# Fitting a nanobody to a charged sheet on a cyanobacterial toxin

How does a binder cover a β-sheet where greasy side chains lie among arginines, whose charges are costly to take out of water? That is the problem posed by this target, a cytotoxic translational repressor of a toxin-antitoxin stability system from Cyanophyceae. Every structure and outcome here is a computed prediction, with no laboratory measurement behind it.

Target: MSIEVRYMRSFLADLRNIEDSAFQYVHNFVFVEFVEKPQLHCLPKLRQIDREGIFYRFTIDNYLIGIELKGEIVKFIRIIPMPDV

Starting nanobody: EVQLVESGGGVVQPGRSLRLSCAASGFTVSDYEMHWVRQAPGKGLEWIGNIFVDGDTEYNPSLKSLVTISRDDSTNTLYLQMNSLRAEDTAIYYCARFSLDDQPGGGINYWGKGTLVTVSS

Predicted complex (target, then binder):
């Protein structure tokens, strides 16, 4: 299976606002590790957000990362800090 | 128009149980990931838990043994069951719909007005 990865402007904006300590890890995962092996089962704690199965979220460190899945295209949409736990 | 209306708050004695309701209109609750969040006086927002579209739930570890989230599709209503209430559970309780839009603050974009729970002897 060949997955194409895309990034929305909103995702890139969110990335600038995450904590410096997490930035390197999130950046490396999203732009390097996942792109090299773009398999959905590699996304940690992947969960479906909507009933149509278009929007999903997964978790890295203390951040939720939202994606859109259409066909073989994975589009990174948002990075959201996890609610206070 | 998406609307969320919480109800069921009030004054309760410590150790008692309370069920909060969140009536939804403009969408079907089982079509979206739904959350409960609370805010104690003078404090920030605290996440309580969520229910996924498949019905699975997740909870704040500090509250996991005390709360249960459920929903009823026939009445389009989300519920929060709280047990063994303590004074520190005094807060305004909100339900919210989780979505990924590109507006600032994404994630939780539709909030109810909240319902006040006061735990007092």
């Amino acid at each position: 299976m060949s997955i194409e990865v895309r990034y929305m402007r909103s995702f890139l904006a969110d990335l600038r606002n995450i904590e410096d300590s997490a930035f390197q890890y999130v950046h490396n995962f999203v732009f390097v590790e996942f792109v090299e092996k773009p398999q959905l089962h590699c996304l940690p704690k992947l969960r479906q957000i909507d009933r149509e199965g278009i929007f999903y979220r997964f978790t890295i460190d203390n951040y939720l990362i939202g994606i859109e899945l259409k066909g073989e295209i994975v589009k990174f949409i948002r990075i959201i800090p996890m609610p206070d736990v | 128009e998406v609307q969320l209306v919480e109800s069921g708050g009030g004054v309760v004695q410590p150790g008692r149980s309370l069920r909060l309701s969140c009536a939804a209109s403009g969408f079907t609750v089982s079509d979206y990931e739904m959350h409960w969040v609370r805010q104690a006086p003078g404090k920030g927002l605290e996440w309580i838990g969520n229910i996924f579209v498949d019905g699975d739930t997740e909870y704040n570890p500090s509250l996991k043994s005390l709360v249960t989230i459920s929903r009823d599709d026939s009445t389009n209503t989300l519920y929060l069951q709280m047990n063994s209430l303590r004074a520190e559970d005094t807060a305004i309780y909100y339900c919210a719909r989780f979505s990924l839009d590109d507006q600032p603050g994404g994630g939780i974009n539709y909030w109810g007005k909240g319902t006040l729970v006061t735990v007092s002897s």

Numbering is sequential along each chain. Substitutions are always in the binder, and each candidate is compared with the best design so far, the reference.

## CDR3, CDR2 and the target's strands

Gly107Arg puts a long cation in CDR3, where glycine grazes target Ile80. Predicted affinity moves downward. No reliable pose emerges, so contacts cannot explain the loss.

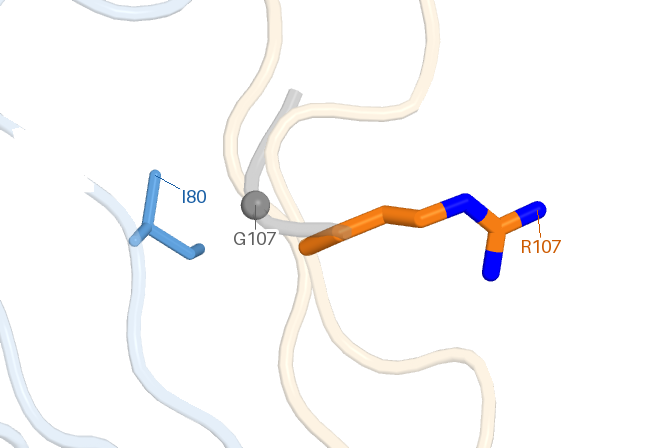
Gly107Arg beside target Ile80, with the old residue gray, the new one orange and the target blue. These views use one predicted model apiece and draw its polar contacts as dashes; some don't hold up in repeat predictions, and the text doesn't count them.

Asn50Trp/Phe52Glu/Leu100Glu changes both loops. In CDR2, Asn50 brushes target Arg57, while Phe52 rests against target Arg47 and Arg57. In CDR3, Leu100 covers target Ile49, Phe55 and Gly66. The computed binding verdict is much worse, and the pose is uncertain. Placing carboxylates at packing positions may carry a heavy desolvation cost.

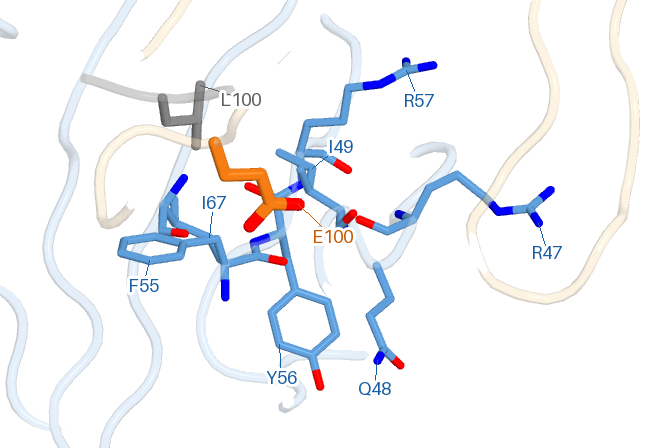
Leu100Glu overlaid on the earlier pose, near target Ile49 and Phe55.

Asn50Asp/Phe52Glu/Asp101Trp acidifies the same CDR2 pair and replaces Asp101, which has a backbone hydrogen bond with target Arg78. The binder is expected to bind far less strongly and has no dependable placement. Acids near arginines may be a poor substitute for aromatic packing, though the tryptophan could also be responsible.

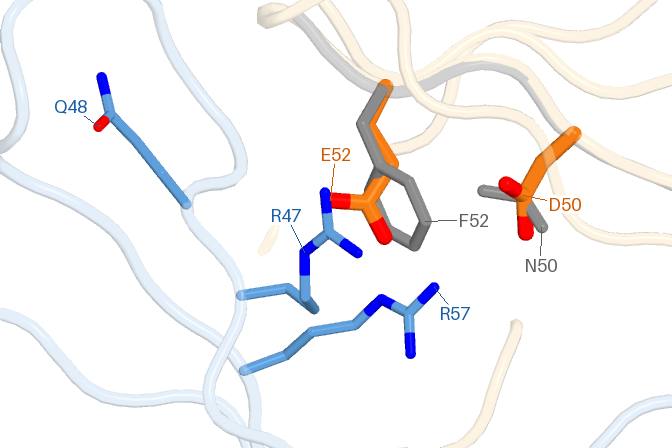
Phe52Glu and Asn50Asp overlaid on the earlier pose, near target Arg47 and Arg57.

## Around target Arg57 and Arg47

Glu33Tyr replaces a CDR1 residue that forms a salt bridge with target Arg57 and pairs backbones with target Ile49. Modelled affinity rises, and this candidate becomes the reference. Tyr33 lies against target Ile49, Arg57 and Leu64 and hydrogen-bonds to that arginine. A ring with a polar tip probably suits this mixed surface, even though binder Asp31 loses its backbone bond to target Arg51 and binder Phe98 leaves target Arg57.

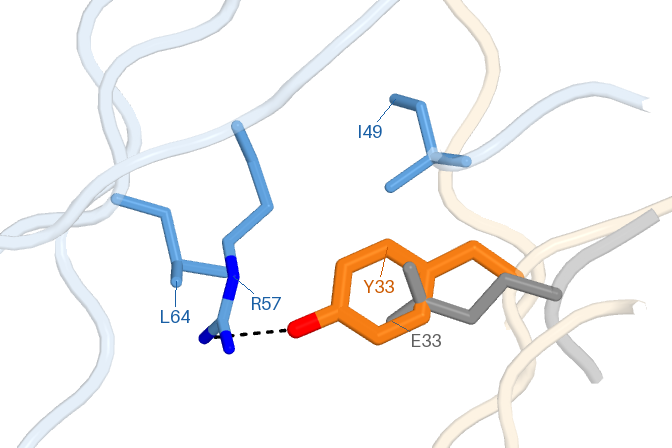
Glu33Tyr with target Ile49, Arg57 and Leu64.

Ser30Arg/Glu58Arg/Gly107Ala alters a backbone partner of target Arg51, a salt-bridge partner of target Arg57 and a glycine now skimming target Arg78. Predicted binding worsens sharply, leaving no trustworthy pose. Repulsion between the added arginines and the target's own is a plausible cause.

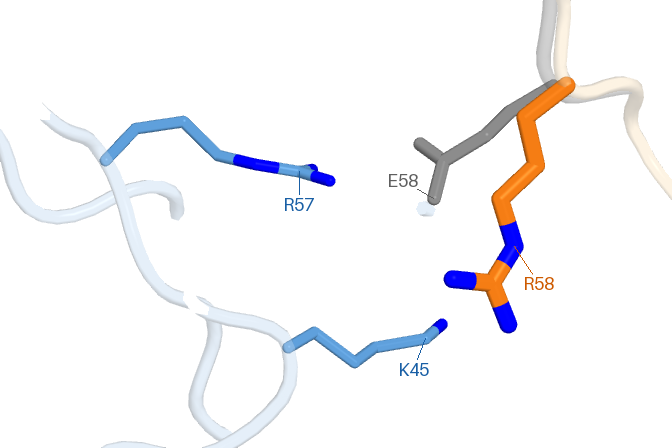
Glu58Arg overlaid on the earlier pose, near target Lys45 and Arg57.

Phe52Tyr/Asp56Glu/Gly107Arg adds a hydroxyl to the ring against target Arg47 and Arg57, lengthens an acid paired with target Arg47, and replaces the glycine by target Arg78. The binder is predicted to hold much less strongly. Without a credible pose, the cause stays unresolved.

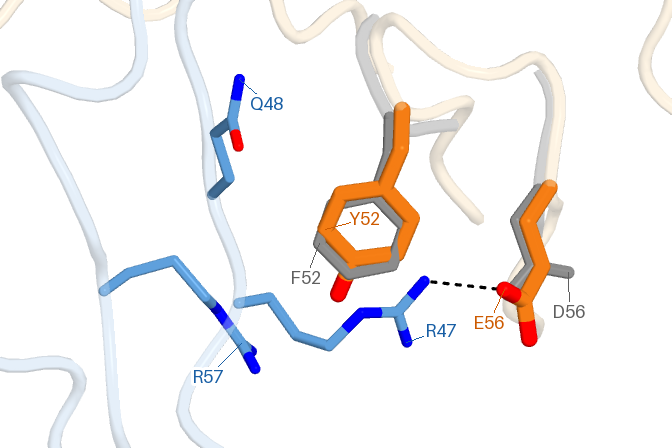
Phe52Tyr and Asp56Glu with target Arg47, Gln48 and Arg57.

In Val53Lys/Asp54Glu/Asp101Phe, the original valine sits against target Ile49 and Asp50, Asp54 pairs with target Arg47, and Asp101 grazes target Phe55 and Ile77. Computed affinity falls steeply, and no clear binding mode remains. One possibility is that lysine sits badly so near the target's arginines.

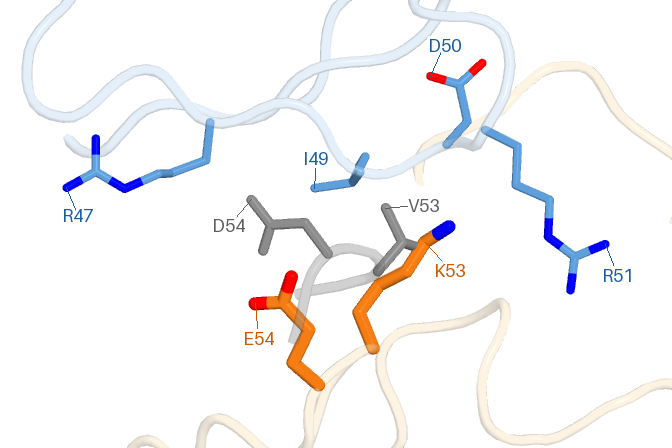
Val53Lys and Asp54Glu with target Arg47, Ile49, Asp50 and Arg51.

## The Arg78 strand and Gln48–Arg51 loop of the target

Leu100Ile/Asp102Leu/Gly107Glu reworks CDR3. Leu100 now spans target Ile49, Phe55, Gly66, Ile77 and Arg78, Asp102 lies near the like-charged target Glu68, and Gly107 skims target Arg78. The modelled verdict is far worse, with the placement in doubt. Isoleucine's branch near the backbone may fit poorly, but its effect is not isolated.

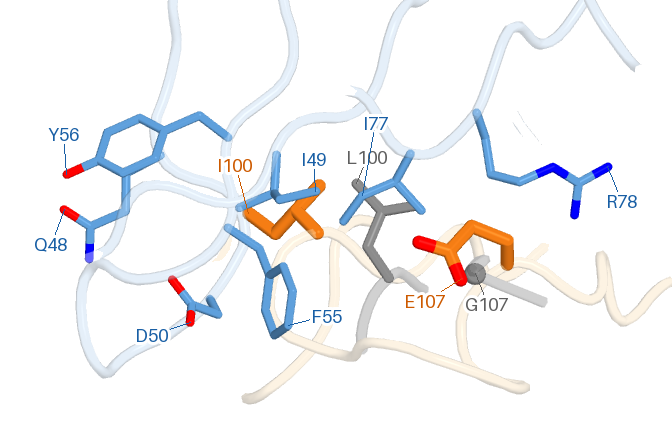
Leu100Ile and Gly107Glu overlaid on the earlier pose, near target Ile49, Phe55, Ile77 and Arg78.

Val53Phe/Asp101Glu/Asn109Met enlarges the valine on target Ile49 and Asp50, extends the acid near target Phe55 and Ile77, and replaces an asparagine with no lasting contact. The binder is expected to bind more strongly, and all three substitutions enter the reference. Phe53 stretches along target Gln48 through Arg51, Met109 meets target Ile80, and Glu101 brushes target Ile77. Binder Phe98 also reaches target Gly66. Added nonpolar packing probably helps, although the credit cannot be divided.

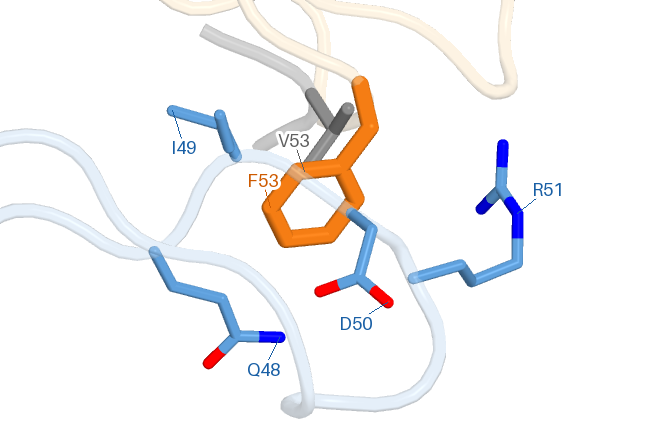
Val53Phe with target Gln48, Ile49, Asp50 and Arg51.

Gln103Glu adds charge at a CDR3 position with no steady partner. Predicted affinity drops. The glutamate only grazes target Met8, which does little to explain the result.

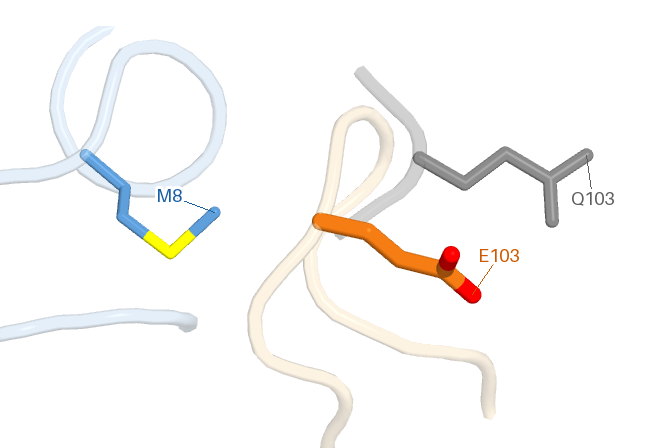
Gln103Glu near target Met8, with the old binder overlaid on the new pose.

Asp31Gln/Phe98Leu/Asp102Gln neutralizes the salt-bridge partner of target Arg51, removes the ring covering target Ile49, Gly66 and Ile80, and changes an unengaged acid. Computed binding worsens greatly. Gln31 merely brushes target Arg51, Leu98 keeps only target Ile80, and Gln102 skims target Phe55 and Lys75. Framework Trp47 also leaves target Asp84. Lost charge pairing and thinner packing may both contribute.

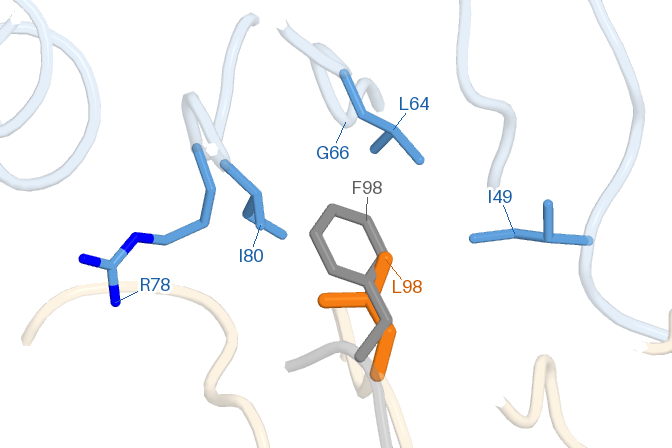
Phe98Leu with target Ile49, Leu64, Gly66, Arg78 and Ile80.

Asp56Glu/Gly107Arg/Ile108Gly changes an acid paired with target Arg47, a glycine now backbone-bonded to target Arg78, and an isoleucine grazing that same arginine. The binder is predicted to bind more strongly and becomes the reference. Glu56 loses the salt bridge, Arg107 keeps the backbone bond, and Gly108 lightly touches target Arg78 and Ile80. Binder Phe98 regains target Arg57, while Leu100 leaves target Ile49.

These contacts offer no clear explanation. Asp56Glu and Gly107Arg both appear in earlier losing candidates, so context evidently matters. Perhaps a flexible Gly108 lets the loop accommodate arginine.

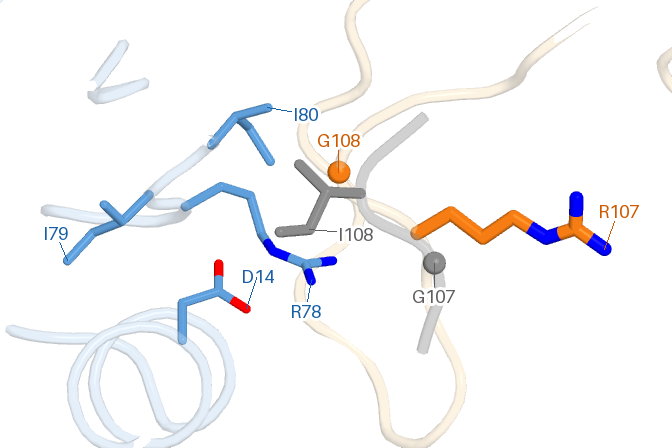
Ile108Gly and Gly107Arg with target Asp14, Arg78, Ile79 and Ile80.

## The sheet around target Ile49 and Leu64

Tyr33Asn shrinks the residue that covers target Ile49 and Arg57 and hydrogen-bonds to the latter. Modelled affinity moves far downward. Asn33 touches target Ile49 and pairs with its backbone, but both it and binder Phe98 lose target Arg57, and Glu101 loses a backbone bond to target Arg78. New hydrogen bonds from binder Asp31 and Asp102 apparently cannot compensate, suggesting that tyrosine's bulk and reach matter.

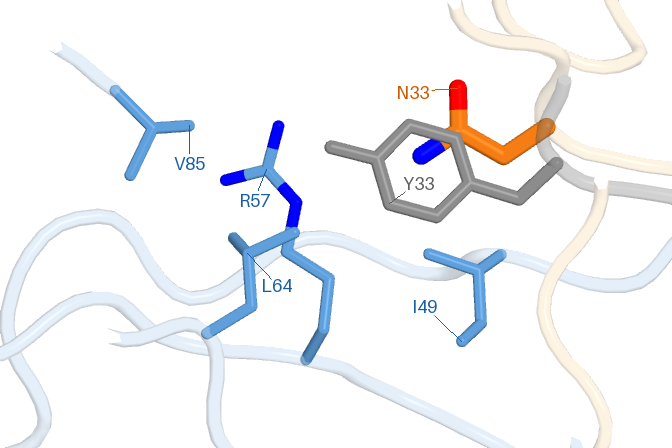
Tyr33Asn with target Ile49, Arg57, Leu64 and Val85.

Phe53Pro/Glu58Gln/Phe98Met removes the ring along target Gln48 through Arg51, the salt bridge to target Arg57, and the ring over target Ile49, Arg57, Leu64, Gly66 and Ile80. The predicted verdict is much worse. The binder adopts a different pose, with Pro53 grazing target Leu12, Gln58 meeting target Leu15 and Phe23, and Met98 against target Tyr7, Leu12 and Phe31. The replaced residues likely help anchor the original arrangement.

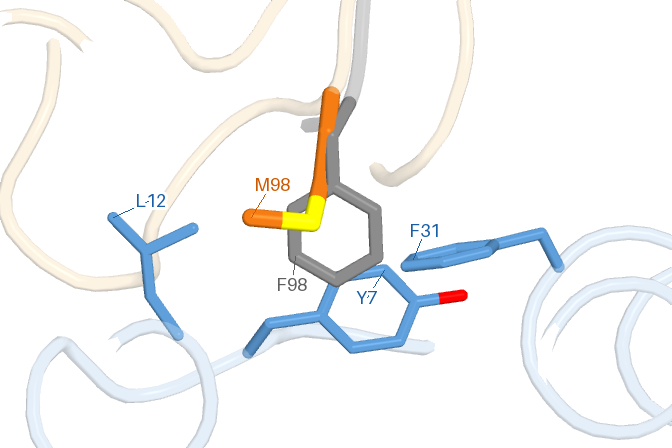
Phe98Met near target Tyr7, Leu12 and Phe31, with the old binder overlaid on the new pose.

His35Trp/Leu100Met/Met109Thr replaces a histidine brushing target Leu64, the leucine on target Phe55, Gly66, Ile77 and Arg78, and a methionine now just touching target Ile80 and Met82. The binder is expected to bind less strongly. Trp35 reaches target Leu64, Ile80 and Pro83, Met100 gains target Ile49 and Ile67 but loses Arg78, and Thr109 skims target Ile80. Framework contacts shift from target Met82 and Asp84 to Pro83, so added bulk may displace useful packing.

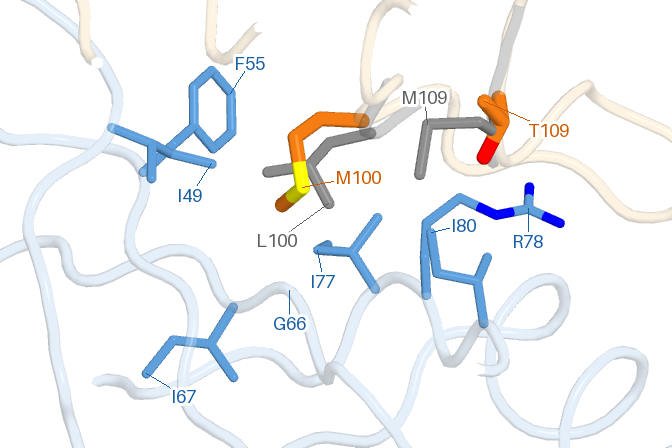
Leu100Met and Met109Thr with target Ile49, Phe55, Ile77 and Ile80.

Phe52Tyr/Glu56Leu/Glu58His alters the ring on target Arg47, Ile49 and Arg57, an acid grazing target Arg47, and the acid paired with target Arg57. Computed affinity falls sharply, and no convincing pose is found. Removing acids beside these arginines may hurt, as may the hydroxyl on the ring.

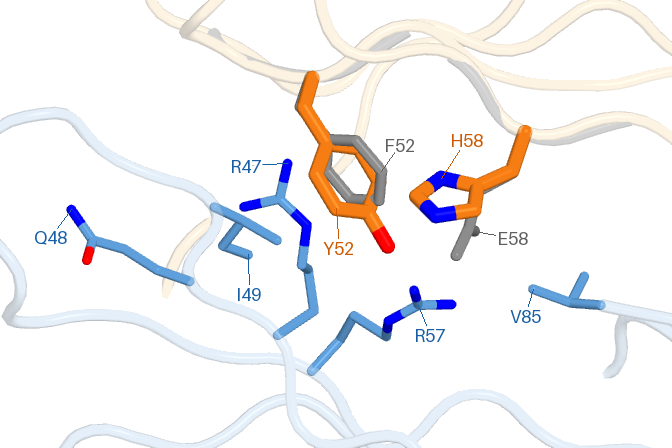
Phe52Tyr and Glu58His overlaid on the earlier pose, near target Arg47, Ile49 and Arg57.

## The whole interface

The best design carries Glu33Tyr/Val53Phe/Asp56Glu/Asp101Glu/Gly107Arg/Ile108Gly/Asn109Met. Its predicted binding is far better than the starting nanobody's, and its interface is modelled with confidence.

Final sequence: EVQLVESGGGVVQPGRSLRLSCAASGFTVSDYYMHWVRQAPGKGLEWIGNIFFDGETEYNPSLKSLVTISRDDSTNTLYLQMNSLRAEDTAIYYCARFSLEDQPGGRGMYWGKGTLVTVSS

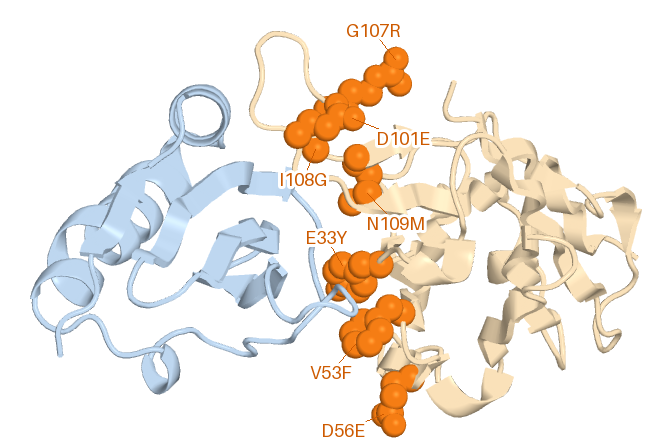
The final complex, with the target pale blue, the binder pale orange and the substituted side chains as orange spheres.

The predictions favor an aromatic core around target Ile49 and Arg57. The clearest evidence is for binder Tyr33, which combines packing with a hydrogen bond. Phenylalanines at binder positions 52, 53 and 98, and leucine at 100, also appear favored, though they are tested only in combinations.

Around that core, the preferred design pairs binder Asp31, Asp54 and Glu58 with target Arg51, Arg47 and Arg57, respectively. CDR3 holds target Arg78 through backbone hydrogen bonds at positions 101, 106 and 107, while framework Val37 and Trp47 cover the target's tail.

The predictions disfavor candidates that shrink the core rings, put charges at binder positions 52, 53 or 100, or remove the acids at 31 or 58. Even conservative changes such as Phe52Tyr and Gln103Glu deserve caution, and Arg107 appears in a favored design only alongside Gly108 and other substitutions.